# Reshaping a nanobody against a polyketide synthase dehydratase domain

The target was a polyketide synthase dehydratase domain-containing protein from Lentisphaerota.

Target sequence: MKMNECVSIIGEELRSRIAGLRQTGEGEYSCTMDFDPAFRGFEGHFEGNPIVPGVCLIETARVAAETILGKSLETLIVTNCRFRRPVMASEQAAVKIRLQKLEETRWKVKADIRVGNDICAQLQLKAAEL

Starting nanobody, numbered sequentially along its chain: DVQLVESGGGLVQAGGSLRVSCAASGRTLSDYVVGWFRQAPGKEREFVAAIYWIAGTTYYADSVKGRFTISRDSAKNTVYLQMNSLKPEDTAVYYCAAVRNPRPGYYYRAGAYDYWGQGTQVTVSS

The two are predicted to dock like this:
Amino acid sequence: MKMNECVSIIGEELRSRIAGLRQTGEGEYSCTMDFDPAFRGFEGHFEGNPIVPGVCLIETARVAAETILGKSLETLIVTNCRFRRPVMASEQAAVKIRLQKLEETRWKVKADIRVGNDICAQLQLKAAEL
Amino acid sequence: DVQLVESGGGLVQAGGSLRVSCAASGRTLSDYVVGWFRQAPGKEREFVAAIYWIAGTTYYADSVKGRFTISRDSAKNTVYLQMNSLKPEDTAVYYCAAVRNPRPGYYYRAGAYDYWGQGTQVTVSS
């Protein structure tokens, strides 16, 4: 399985698990994400107390942006990517998304991912509409 | 757990206008896509328009672009389809449909929608 194919499988499963999506301000949105340690793309990652891979957190930002916008997005570049604390598969993540249109078909996506009061990830990416 | 009820159908002269409504109950639609489909006698159900609730992004079938407008009213949990410059070929039963968090690009597929209304008849006479 190529990396791109694995990410696509993860993206589809993540989309099904977004909940509580709402607008919290102009260009600002929030939702929750429940990661499933049984995700098919994570076979071999379910032993012990699994950590959600960083690639899953990055993909969460892209998938949330697609769901908000109603547009297919492709990640062009990931910038300012900080992982402060692991997200465990058993935890519910709170995701804050800020969207800024850059050009006709280009977007900046900022995502802050928290568990309770703990900052887990701070992500920024640029994406293009497909 | 989402119920959809269409209203506003009727008989209208060619060139006229009509607005149909889709009222939703059971849940707020903030993470839903709502679509309008139509089915003429002897034809398959076809996509008309869709709206992604939270951002308000809209899509239209080519046959209705520029004539139809989909919109929503969050306070009423209702989606509207404003149909202008109506033609006899627009005659059909119009169905409202909804689905949560659909795959991108699947808004035009009837099979992608989980909840459907009963339909409202629109008839355009010459």

Every structure and binding outcome described here came from computation rather than experiment.

## Contacts made by CDR2 and CDR3

Trial 1 made two changes to the starting nanobody, A55W and N101W. A55, in CDR2, only grazed the target's I68 and L69. N101, in CDR3, hydrogen-bonded to the target backbone at R15 and I18 and rested against T67. The variant was expected to be a much weaker binder than the starting design, which remained the current lead. It could not be placed reliably on the target. Tryptophan may have been too bulky at either site, and it cannot reproduce the bonding pattern of an asparagine amide.

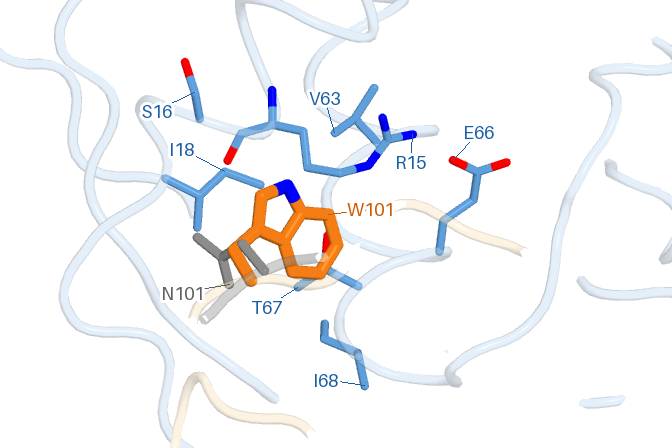
N101W, with the variant laid onto the earlier pose, showing the old side chain in gray, the new one in orange and target residues including R15, I18 and T67 in blue. These views use one predicted model apiece and draw its polar contacts as dashes; the text counts only contacts that most of the models share.

Trial 2 tested I54T in CDR2, where isoleucine nestled among the target's L21, R22, Q23, Y29 and I68. This single change gave what was expected to be a far weaker binder. No dependable binding pose emerged. Threonine is branched like isoleucine but smaller and polar, which suggested that this largely hydrophobic patch needed more nonpolar surface.

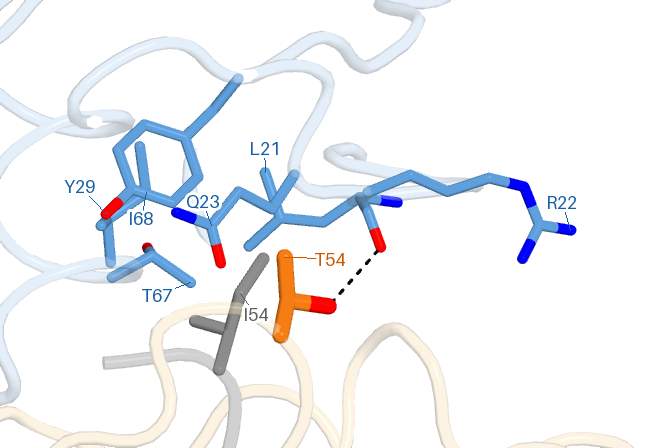
I54T beside the target's L21, R22, Q23, Y29 and I68.

Trial 3 combined R100S and G105Y in CDR3. R100 donated a hydrogen bond to the backbone of the target's I18, while G105 lay at the edge of contact with the target's S72. A much weaker binder was predicted, and its position on the target was uncertain. Serine was probably too short to replace arginine, and tyrosine may have crowded the loop, but their effects could not be separated.

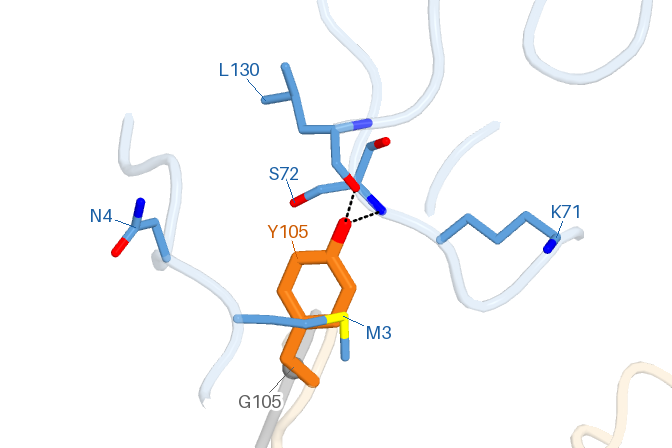
G105Y with the target's K71, S72 and L130.

In trial 4, Y59S in CDR2 accompanied R100Q. Both original side chains hydrogen-bonded to the target backbone, Y59 at G70 and R100 at I18. The pair was expected to make a far weaker binder than the current lead, and no trustworthy complex was obtained. Both replacements were polar but shorter, so either might have failed to reach its partner.

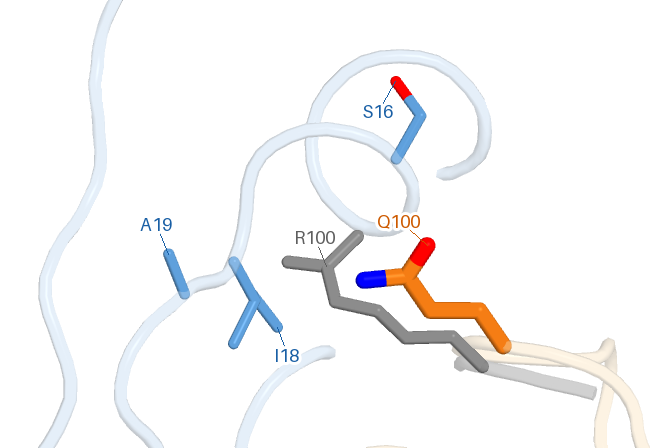
R100Q near the target's S16, I18 and A19.

## The target backbone at G70 and L21

Trial 5 made the change Y59F, removing only the hydroxyl through which tyrosine bonded to the backbone of the target's G70. The result was expected to be a weaker binder. F59 merely brushed G70, and the hydrogen bond was gone. Because the ring was preserved, this comparison pointed to the hydroxyl itself as useful.

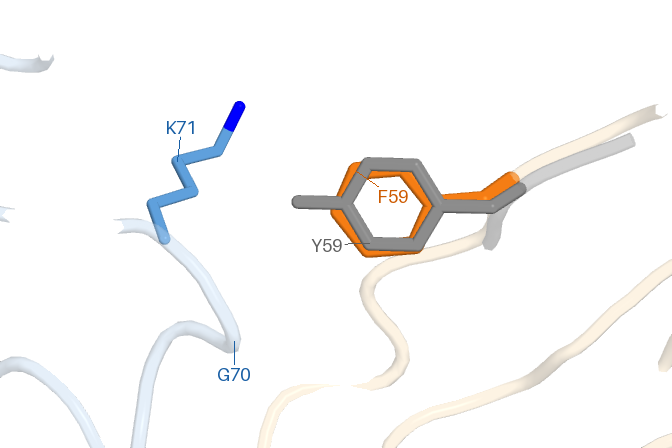
Y59F beside the target's G70 and K71.

Trial 6 paired S30G in CDR1 with Y59G, removing side chains that bonded to the target backbone at L21 and G70, respectively. The prediction was for a much weaker binder, with no well-defined pose. Losing the tyrosine hydroxyl probably contributed, as in trial 5. The missing ring, the missing serine or the flexibility of glycine could have added to the cost.

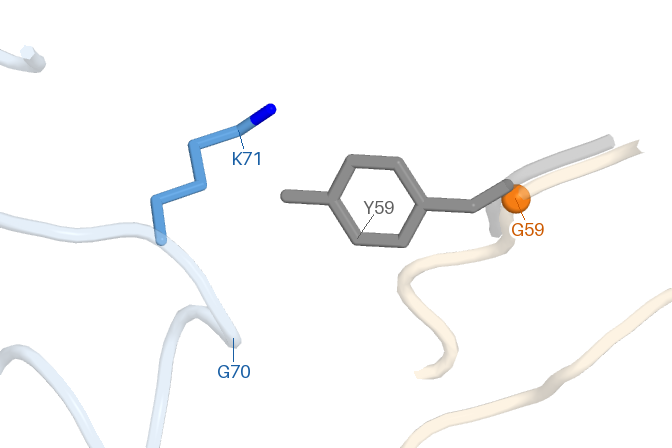
Y59G with the target's G70 and K71.

## Position 54 and the CDR3 arginines

Trial 7 introduced I54W, putting a large aromatic side chain where isoleucine met the target's L21, R22, Q23, Y29 and I68. This variant was expected to be a weaker binder than the current lead. W54 lay against the target's L21, Y29, T67 and I68 and hydrogen-bonded to the I68 backbone, while the binder's N101 gained a backbone hydrogen bond to the target's R15. However, the binder's S30, T57 and Y59 lost their bonds to the target backbone at L21, L69 and G70. Accommodating the ring apparently disturbed neighboring contacts worth more than those gained.

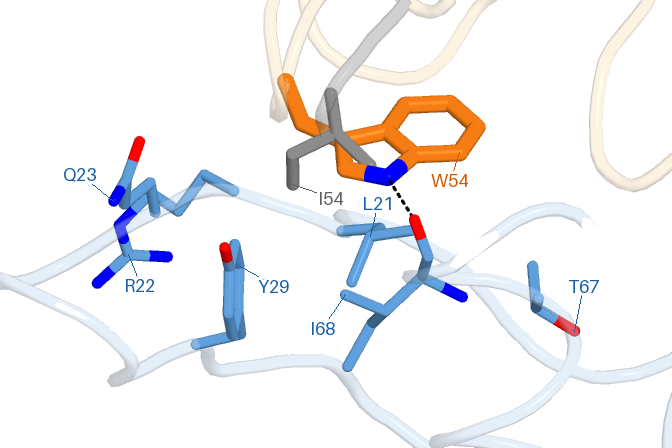
I54W among the target's L21, Y29, T67 and I68.

Trial 8 tested R100L alone, replacing the arginine that bonded to the backbone of the target's I18. A weaker binder was expected, and the pose was too uncertain for contacts to be assigned. A leucine side chain cannot donate a hydrogen bond, so loss of that link was a plausible cause, although the positive charge might also have mattered.

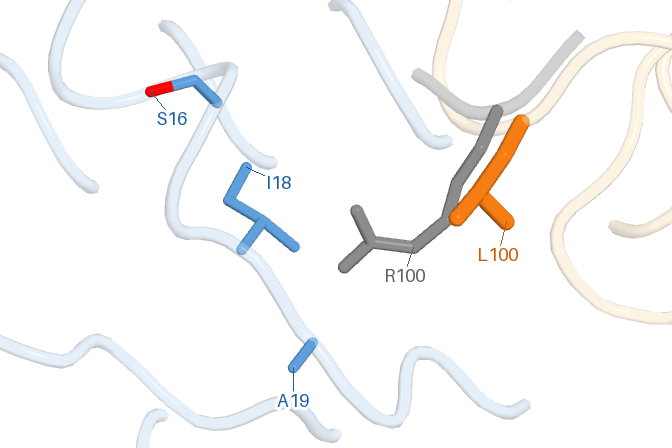
R100L near the target's S16, I18 and A19.

Trial 9 altered adjacent CDR3 residues with R103W and P104T. R103 leaned on the target's E12 and formed a salt bridge with it, and P104 sat against the target's R15, E66, K71 and S72. Together the changes were expected to yield a far weaker binder, leaving the starting design as the current lead. No reliable pose was found. Tryptophan could not supply the charge pairing, and threonine lacked the ring with which proline restrains a loop, so either could have been responsible.

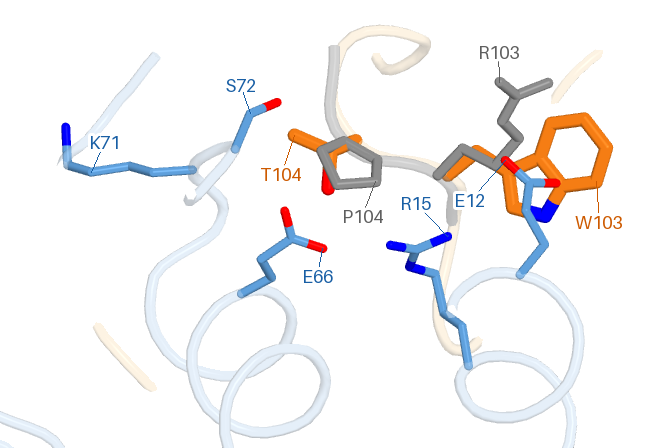
R103W and P104T with the target's E12, R15, E66, K71 and S72.

## CDR1 and the CDR3 stretch near the target's S72

Trial 10 combined S30Q and G105D. S30 hydrogen-bonded to the backbone of the target's L21, and G105 only skimmed the target's S72. This design was expected to be a stronger binder and became the current lead, carrying both changes forward. Q30 made only glancing contact with the target's L21 and R22, as D105 did with S72. The serine's hydrogen bond disappeared, and the binder's I54 lost its packing against the target's R22, Q23 and I68. These contacts did not explain the gain, and neither change could be credited alone.

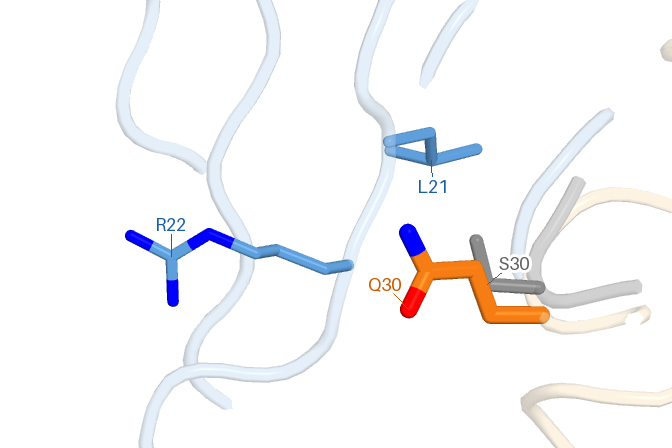
S30Q beside the target's L21 and R22.

Trial 11 applied R100G and P104F to the new lead. There, R100 still bonded to the target backbone at I18, and P104 fitted against the target's E66, G70, K71 and S72. The variant was predicted to be a much weaker binder and had no convincing placement. Removing the arginine side chain while exchanging a compact proline for a bulky aromatic residue may have cost CDR3 both an anchor and its shape.

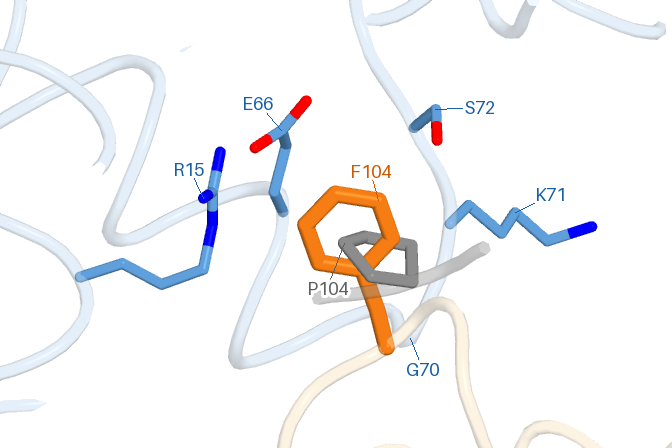
P104F among the target's E66, G70, K71 and S72.

Trial 12 made the change L29D at a CDR1 position with no consistent target contact. It was expected to be about as strong a binder as the current lead and was not kept. D29 had no steady contact either. Elsewhere, the binder's Q30 bonded to the backbone of the target's Q23, while the target's I68 gained packing from I54 and a backbone-to-backbone hydrogen bond with A55. Extra contacts in a model thus did not guarantee a better prediction.

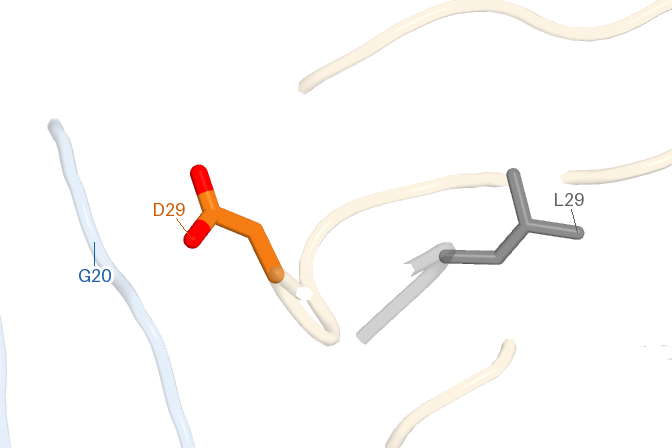
L29D and the target's G20, with the old binder laid onto the new pose.

Trial 13 tested P104A, trimming the proline that touched the target's E66, G70, K71 and S72. Alanine was expected to make the nanobody a weaker binder. A104 retained only the contacts with K71 and S72, although the binder's A55 picked up packing against the target's I68. Proline probably helped by covering more of this surface, by stiffening the loop, or both.

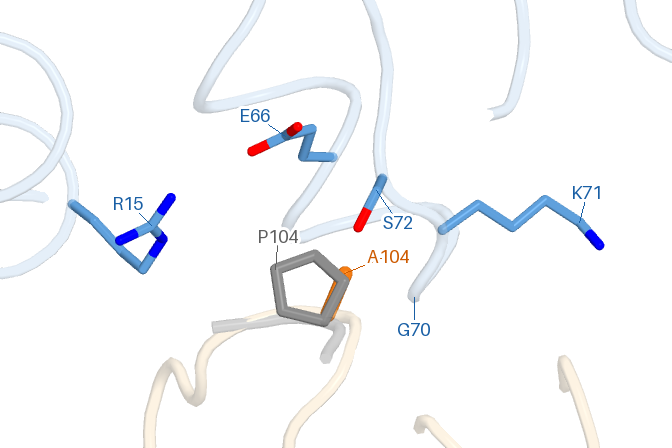
P104A with the target's E66, G70, K71 and S72.

## The target patch around L21 and Y29

Trial 14 repeated I54W, now in the lead carrying Q30 and D105, where isoleucine rested against just L21 and Y29 of the target. A far weaker binder was expected. Unlike in trial 7, no credible pose was obtained. Tryptophan seemed too large in both backgrounds, even though the isoleucine it replaced here had fewer contacts.

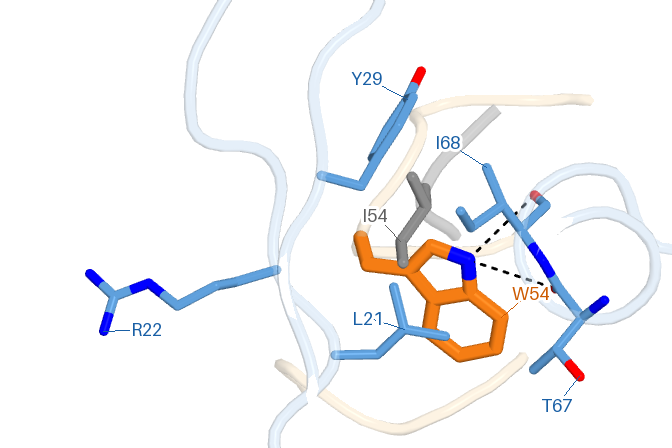
I54W near the target's L21, R22, Y29 and I68.

Trial 15 made the change I54L, exchanging the same isoleucine, packed against the target's L21 and Y29, for its isomer. The design was expected to be a much stronger binder and became the current lead. L54 settled against the target's L21, R22 and I68, and the binder's A55 gained a backbone-to-backbone hydrogen bond with I68. The binder's N101 lost its packing against the target's T67. Leucine branches one carbon farther from the backbone than isoleucine, which may have let CDR2 sit more snugly while keeping the same hydrophobic volume.

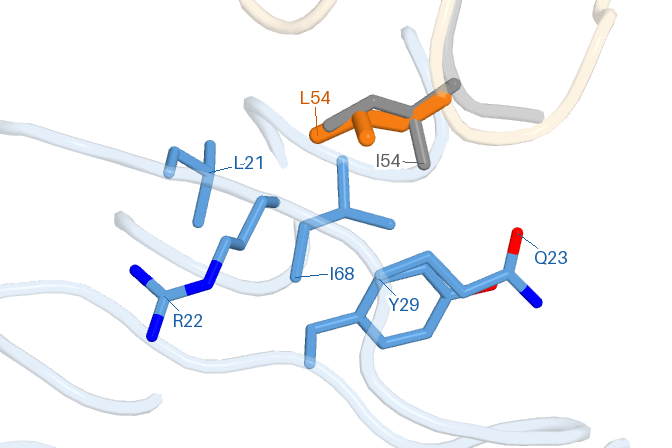
I54L among the target's L21, R22, Y29 and I68.

## The whole interface

The best design overall came from trial 15 and carried S30Q, I54L and G105D. It was expected to be a much stronger binder than the starting nanobody, and its interface was modelled with confidence.

Final sequence: DVQLVESGGGLVQAGGSLRVSCAASGRTLQDYVVGWFRQAPGKEREFVAAIYWLAGTTYYADSVKGRFTISRDSAKNTVYLQMNSLKPEDTAVYYCAAVRNPRPDYYYRAGAYDYWGQGTQVTVSS

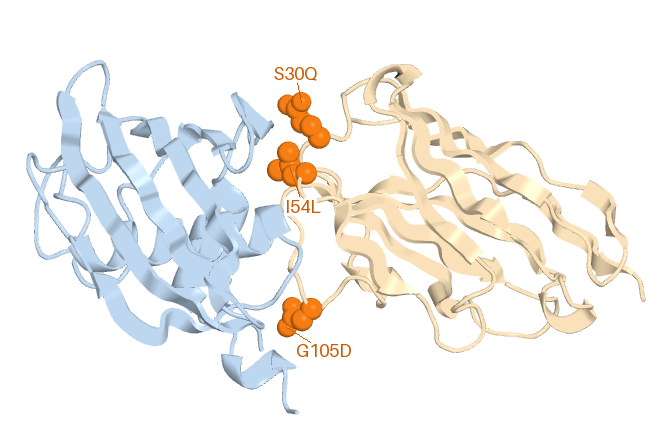
The final complex, with the target in pale blue, the binder in pale orange and the side chains changed from the start as orange spheres.

The predictions favored a medium-sized aliphatic side chain at binder position 54, with leucine the best of those tried, against the target's L21, R22 and I68. They also favored hydrogen bonds to exposed target backbone: in CDR2, from the A55 backbone to I68 and from the T57 and Y59 hydroxyls to L69 and G70, and in CDR3, from the long R100 side chain to I18 and from the N101 amide to R15 and I18. The binder's Y52 ring against G70, positively charged R103 opposite E12 and compact P104 against E66 and G70 through S72 completed the interface.

Single changes supported the preferences at positions 54, 59, 100 and 104, whereas the others rested on modelled contacts or paired changes, and Q30 and D105 were favored only as a pair. The predictions argued against a small polar or very bulky residue at 54, against removing the hydrogen-bonding groups at 59 and 100, and against replacing the proline at 104.